A binder for this site on a bacterial TfoX/Sxy family protein had to handle charged and greasy chemistry side by side. The target's helices present tyrosines and leucines among glutamates and aspartates, with strands and loops alongside offering backbone groups for hydrogen bonding.

Target sequence: MAVSNTEKEYAMYVVDLMQSIGPVYSKKMFGGYGIFLDGLMFGLIANSVLYLKADKATETDFTERGLEAFSYQKQGKIFKLGYFQAPEETLDNIGEMRDWANKAYSVAIRAANPKKKK

Starting nanobody (VHH): QVQLQESGGGLVQAGGSLRLSCAASGRTDSLIALGWFRQAPGKEREFVTAISWRTSSTNYADSVKGRFTISRDNAKNTAYLQMNSLKPEDTAVYYCAGLKRVSRGGGRAEFYWGQGTQVTVSS

In silico complex, binder last:
């Protein structure tokens, strides 16, 4: 038996920790997994790191903790998607995961329905 | 490296009980959580349960809530899975899984796996 680190099982684990916010699911996507609720992506997993969606209203919650933005390089350019590293405590504390996942999902809701966030 | 030593599987009649154990050794300083996945023949591996190594907070898949209980012994770096009211659909290879922090800050973590333990529930 080989010891392995697979992102599929990581995504399953993360989704189970997020059950309290609703029927969260994951989908295999380019380079990793997207994390969805009600058809809205609010999380992603890449290189064994969970990232959560942020906007101007929430990003300082991440940056003040030293959590870095997700970025990737394509054709020599760096692209950022508005996702930040999740705090480590979300990985083993259901209450922390609930709070941070709800924050990210609220960002996804605002992005999908901009008139409602007013 | 984290090493995971499993024990406790076997054959049991429906309605019966089994207890699995998973002892973690090696570089366990950064262990975040310990738990189990399972894989039935012809199916994908699925999450069963995990317990936080820092807080002892637990999480269960819906299919096992109320029947399975995970616990830990801090002094022995060991997790235990008590499986009660077993059903034939619980038949699977159960893999102990350890989630270990790979880098400080920012959520990078990796799963480490035990060898797997067969659990067979006959009707």

Residues are numbered sequentially along each chain, with no antibody scheme. All structures and binding outcomes here were predicted from modelled complexes, and none was measured.

At the start, the binder's framework and CDR3 lay against the target helix carrying Glu9 and Tyr13, while CDR1 and CDR2 reached the region around the target's Asp92. Each round edited the best design so far, called the reference, and was compared with it.

In round 1, the paired edits T55G and L99P were predicted to hurt binding badly. In the reference, CDR2's Thr55 grazed the target's Asp92 and CDR3's Leu99 packed on its Tyr13. The variant could not be placed reliably. Proline may have distorted CDR3 while removing a hydrophobic contact, but the effects of the two edits could not be separated.

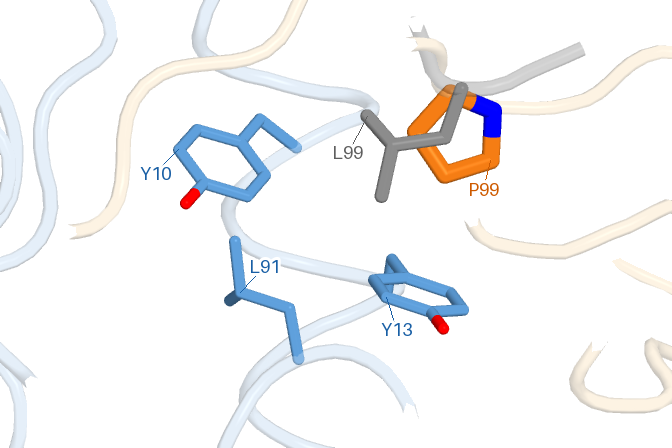
L99P near the target's Tyr10, Tyr13 and Leu91, with the old side chain gray, the new one orange and target residues blue. Dashes in these pictures mark polar contacts in a single prediction; the text counts only contacts that most of the models share.

Round 2 combined R101N and F111P in CDR3, and all told the variant was expected to bind far more weakly. Arg101 had formed a salt bridge with the target's Glu88, and Phe111 had rested on its Glu9 and Tyr13. No dependable binding position emerged. Losing either the charge or the aromatic ring could have been responsible.

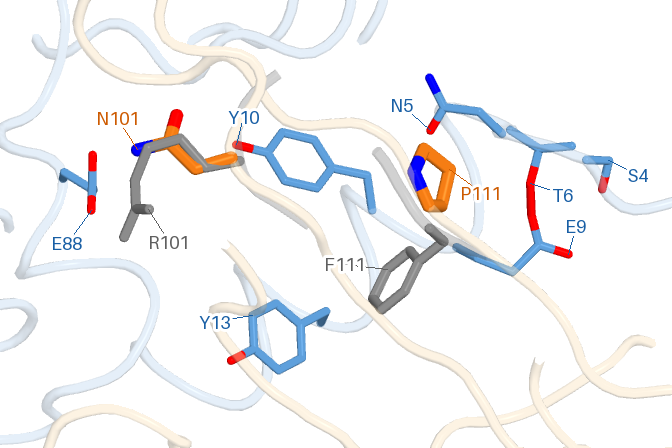
F111P and R101N laid onto the earlier pose, with target residues including Glu9, Tyr10, Tyr13 and Glu88.

In round 3, G106V rendered the modelled binder much stickier toward the target. CDR3's Gly106 had only brushed the surface, whereas valine packed on Gln85 in a target strand. The binder's neighboring Gly105 gained a backbone-to-backbone hydrogen bond with the target's Glu88, although CDR2's Arg54 lost its salt bridge to that residue. The branched side chain probably added surface contact and steadied a glycine-rich loop. This variant became the reference.

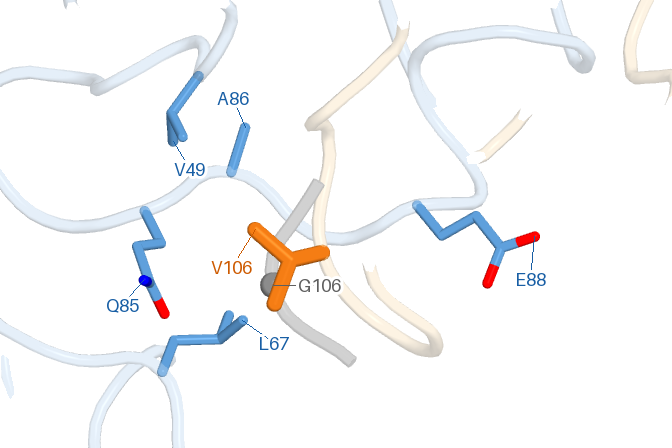
G106V with the target's Val49, Leu67, Gln85, Ala86 and Glu88.

Swapping in I32L and S52G in round 4 left the binder a stronger one by prediction. In CDR1, Ile32 had packed on the target's Leu91 and Asp92, and leucine met Glu88 and Leu91 instead. In CDR2, Gly52 gave up serine's hydrogen bond to the Asp92 backbone, but the binder's Thr55 now packed on Asp92 and its Ser57 bonded to the backbone of the target's Ile94. CDR2 may have settled more comfortably, though neither edit could be credited alone. Both were carried forward.

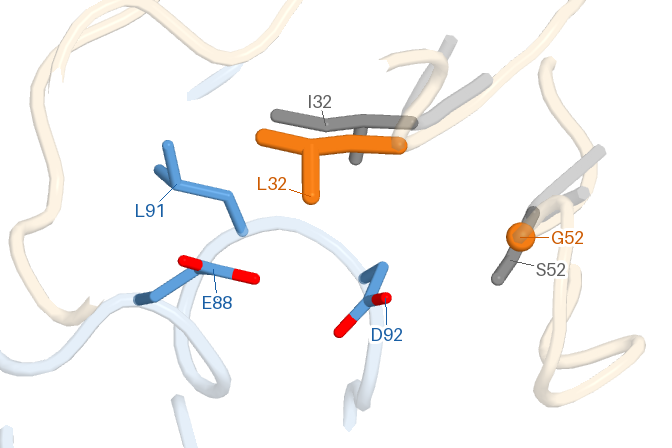
I32L and S52G with the target's Glu88, Leu91 and Asp92.

In round 5, G52S with V106P was computed to hurt binding severely. The restored Ser52 hydrogen bonded to the target's Asp92, while the binder's Thr55 lost its hold there. Pro106 packed on the target's Leu67 in place of Gln85. Serine had been present when Val106 first helped, so proline was the likelier culprit, and the reference stayed as it was.

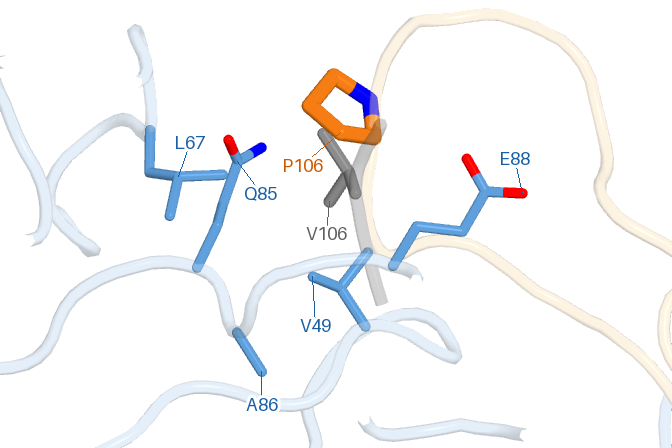
V106P with the target's Val49, Leu67, Gln85, Ala86 and Glu88.

The G107I variant of round 6 was predicted to bind far more weakly. The backbone of CDR3's Gly107 had hydrogen bonded to the target's Tyr10 and to the backbone of its Leu50 and Ala86. Isoleucine lost these bonds and lay against the target's Glu88, and the binder's Gly105 and Val106 lost their contacts too. Such a bulky side chain probably kept the loop from seating.

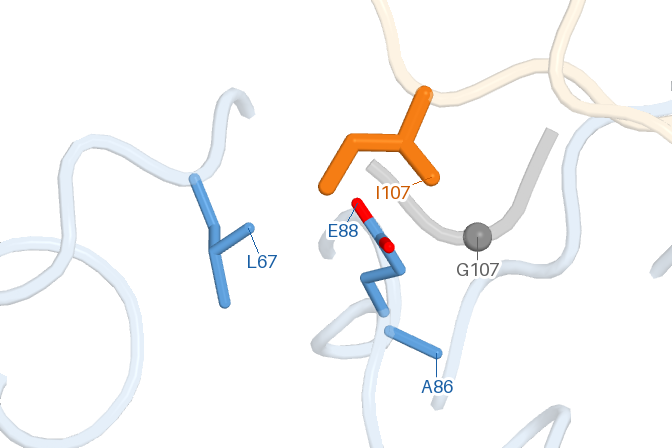
G107I, with the old binder laid onto the new pose, near the target's Leu67, Ala86 and Glu88.

In round 7, F111R made the binder much less sticky in the model. The binder's Phe111 had packed among the target's Thr6, Glu9, Tyr10 and Tyr13, and with arginine no trustworthy complex was obtained. Despite the nearby glutamate, a positive charge seemed a poor substitute for a nonpolar ring beside the tyrosines.

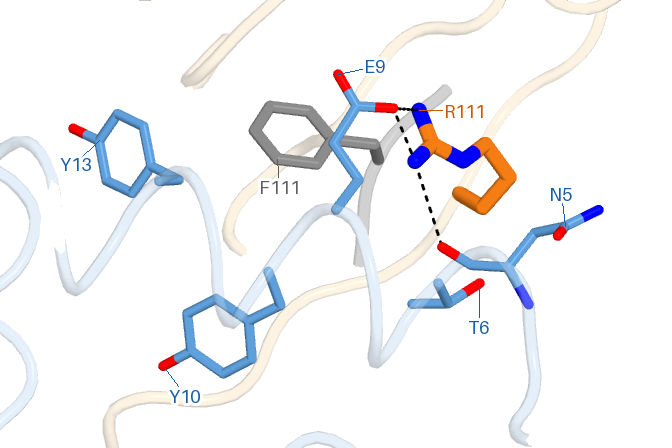
F111R with the target's Asn5, Thr6, Glu9, Tyr10 and Tyr13.

Swapping in R104K in round 8 gave an about equally good predicted binder. At this CDR3 position, arginine and lysine both only skimmed the target's Glu88, so exchanging one positive side chain for another presumably changed little. The edit was not kept.

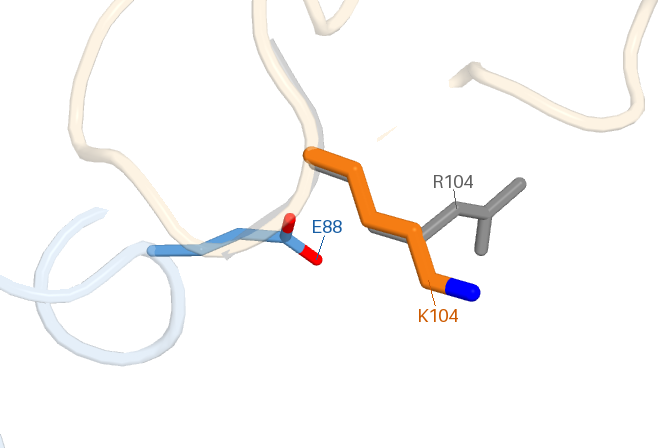
R104K near the target's Glu88.

In round 9, G107A helped predicted binding. Alanine kept glycine's backbone hydrogen bonds to the target's Tyr10, Leu50 and Ala86, and added packing on Ala86 and Leu91. The binder's Leu99 also reached Leu91. A methyl group apparently filled a small hydrophobic space that isoleucine had overfilled. This variant became the reference.

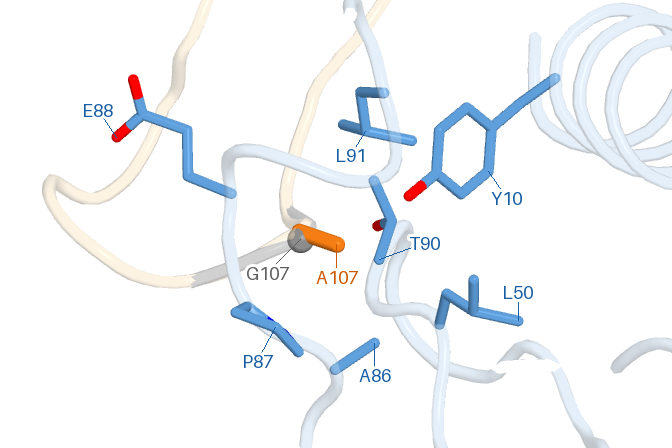
G107A with target residues including Tyr10, Leu50, Ala86 and Leu91.

Round 10 tried A107P, and the variant was expected to bind much more weakly. Proline packed on the target's Gln85 but kept none of alanine's backbone hydrogen bonds, and the binder's Gly105 let go of the target's Glu88. Proline has no amide hydrogen and restricts the backbone, which likely made it unsuited to this close pairing of chains.

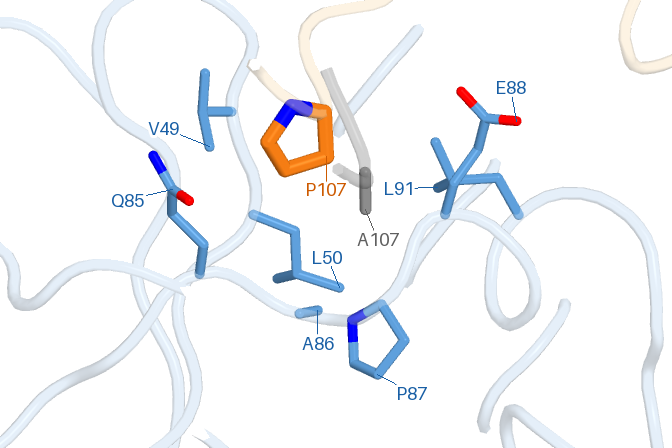
A107P with target residues including Leu50, Gln85, Ala86 and Glu88.

In round 11, G52A left the modelled binder hardly more or less sticky. Alanine packed on the target's Asp92, which glycine had scarcely reached. However, the binder's Thr55 stopped packing there, and its Ser57 lost the hydrogen bond to the target's Ile94. The gain and losses may have cancelled, and Gly52 was retained.

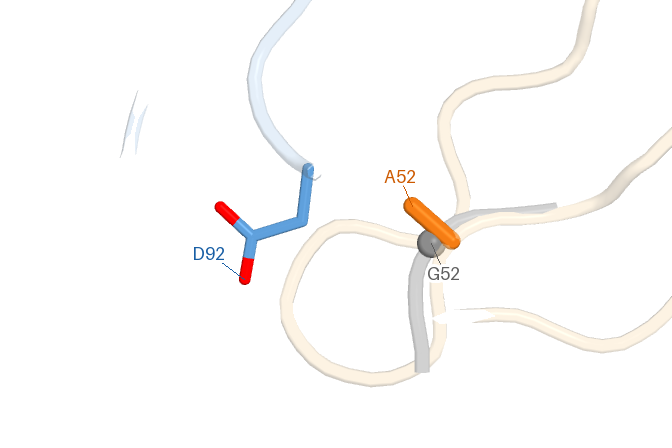
G52A beside the target's Asp92.

Swapping in L99E and R101G in round 12 produced a far weaker binder by prediction. The binder's Leu99 had packed on the target's Tyr10, Tyr13 and Leu91, and Arg101 had paired with its Glu88. The variant docked differently, with Glu99 at the target's N-terminal Ala2, Val3 and Ser4, and Gly101 hardly reaching the tyrosines. Putting an acid at a hydrophobic contact and removing a salt bridge could each have undermined the original arrangement.

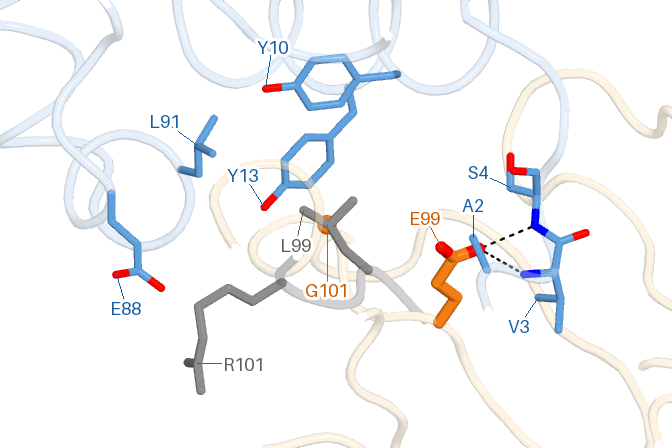
L99E and R101G with target residues including Val3, Ser4, Tyr10, Tyr13 and Glu88.

In round 13, V106M with R108V was computed to hurt binding greatly. Both CDR3 positions kept their target partners, Gln85 for Met106 and Ser48 and Val49 for Val108. Elsewhere, the binder's Ala109 lost its backbone hydrogen bond with the target's Ser48, and Leu99 came off the target's Tyr10. These modest shifts did not fully explain so large a drop or show which edit caused it.

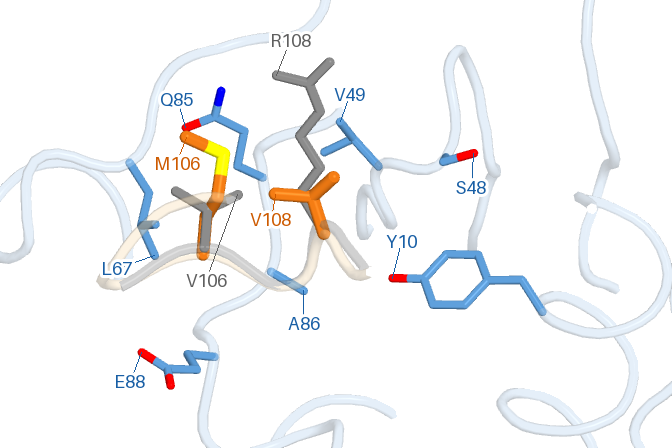
R108V and V106M with target residues including Ser48, Val49 and Gln85.

The T58F variant of round 14 was predicted to bind essentially no differently. Like threonine, phenylalanine at this CDR2 position made only glancing contact with the target's Ile94, so the ring probably had nothing to pack against. The reference was unchanged.

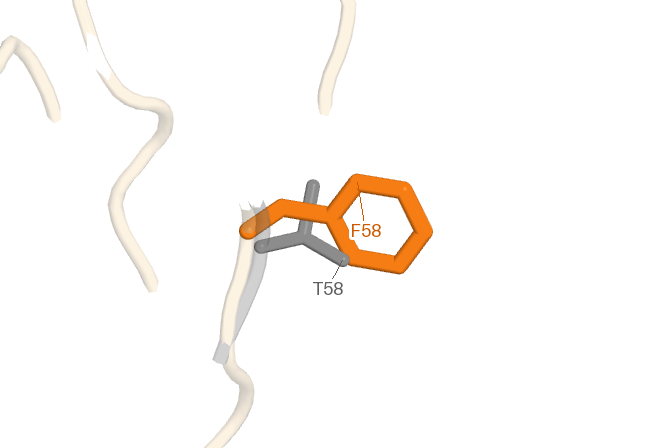
T58F, with no target residue close enough to be drawn.

In round 15, E110G left the binder about as sticky as before in the model. Both glutamate and glycine at this CDR3 position sat at the margin of the target's Thr6, suggesting that the acid contributed little. The binder's Leu99 lost its packing on the target's Tyr10 at no evident cost. The edit was dropped.

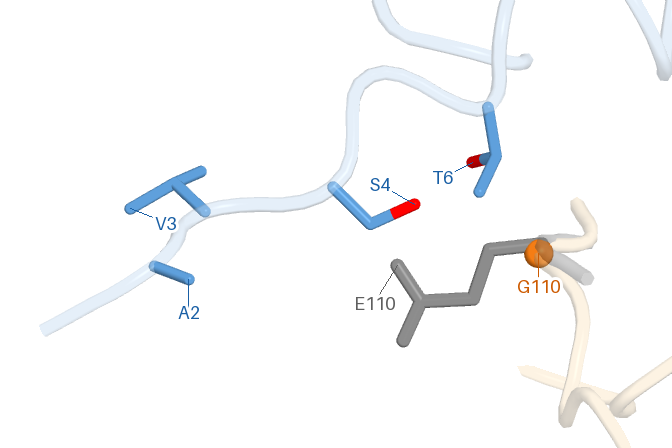
E110G near the target's Ala2, Val3, Ser4 and Thr6.

Swapping in R54P in round 16 gave a much weaker predicted binder. CDR2's Arg54 had formed salt bridges with the target's Glu88 and Asp92, whereas proline packed on its Tyr13, Leu17 and Asp92. The disturbance reached the framework, where the binder's Glu44 lost its salt bridge with the target's Lys8. Removing the charge and stiffening the loop may both have contributed.

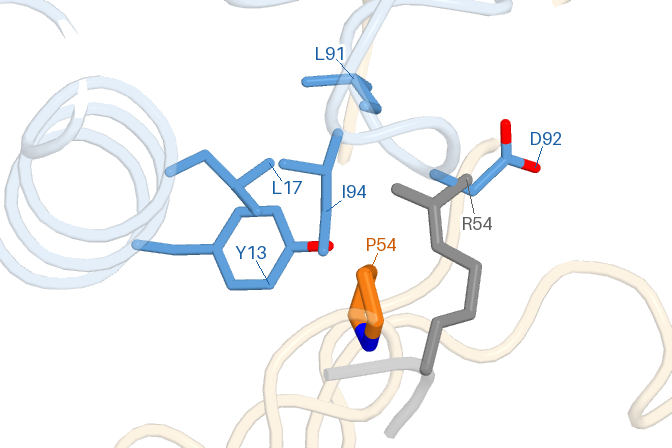
R54P, with the old binder laid onto the new pose, near target residues including Tyr13, Leu17 and Asp92.

In round 17, R101W was predicted to hurt binding sharply. The binder's Arg101 had both packed on and formed a salt bridge with the target's Glu88, while tryptophan only grazed it. The binder's Leu32 also lost contact with Glu88. This single edit suggested that bulk could not replace the positive charge, consistent with the earlier paired edits that removed this arginine.

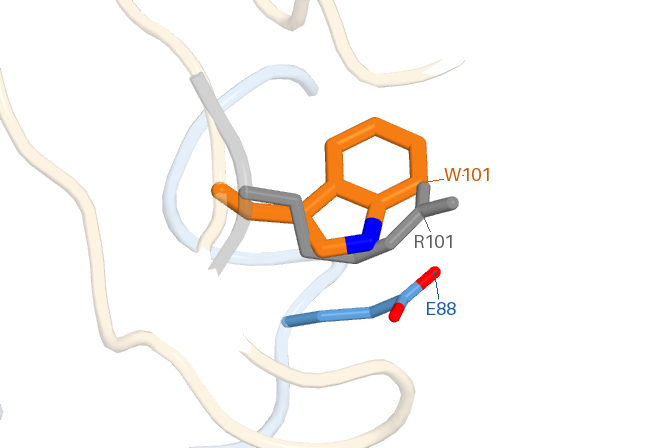
R101W beside the target's Glu88.

Round 18 tried F111N, and the variant was expected to bind far more weakly. Asparagine touched the target's Thr6 and hydrogen bonded to its Glu9, but lacked phenylalanine's packing on Tyr10 and Tyr13. The binder shifted, and its framework lost the salt bridge to the target's Lys8. A polar contact apparently could not make up for the missing ring.

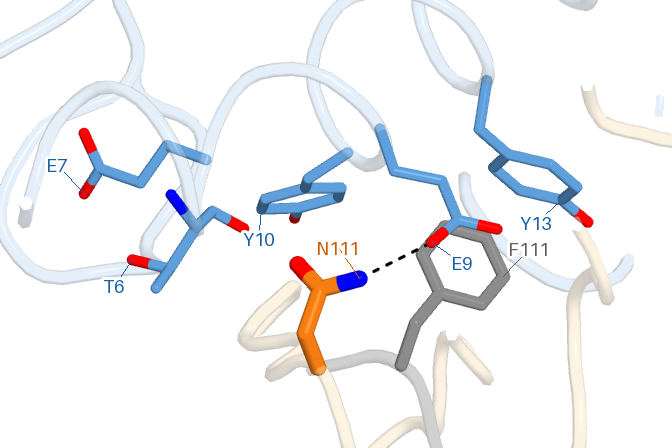
F111N with the target's Thr6, Glu7, Glu9, Tyr10 and Tyr13.

The best design overall was the reference from round 9, carrying I32L, S52G, G106V and G107A. Its interface was modelled with confidence, and its predicted binding was far better than that of the starting nanobody.

Final sequence: QVQLQESGGGLVQAGGSLRLSCAASGRTDSLLALGWFRQAPGKEREFVTAIGWRTSSTNYADSVKGRFTISRDNAKNTAYLQMNSLKPEDTAVYYCAGLKRVSRGVARAEFYWGQGTQVTVSS

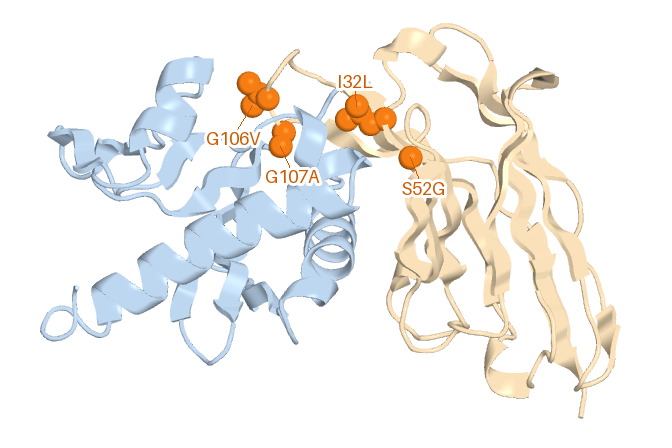
The whole final complex, with the target pale blue, the binder pale orange and side chains that differ from the start as orange spheres.

The predictions favored a CDR3 whose backbone lay close against the target's Ser48, Leu50, Ala86 and Glu88. Valine at binder position 106 suited the target's Gln85, and alanine at 107 added packing on Ala86 and Leu91 while preserving the hydrogen bonds. The target's Tyr10 and Tyr13 called for nonpolar partners, chiefly the binder's Phe111 and probably Leu99, which was only edited in pairs. Its acidic Glu88 and Asp92 favored the binder's Arg101 and Arg54. The binder's framework Phe37, Glu44 and Phe47 also met the target's Lys8 to Asp16 stretch, but were never edited.

Leu32 and Gly52 in the binder were favored as a pair, with alanine about as good at 52, and the edits at 58, 104 and 110 made little difference. The predictions argued against bulk or proline at 107, polar or charged replacements for Phe111, and loss of either salt-bridging arginine. Every variant that introduced proline into these loops was predicted to bind far worse, although several carried a second edit.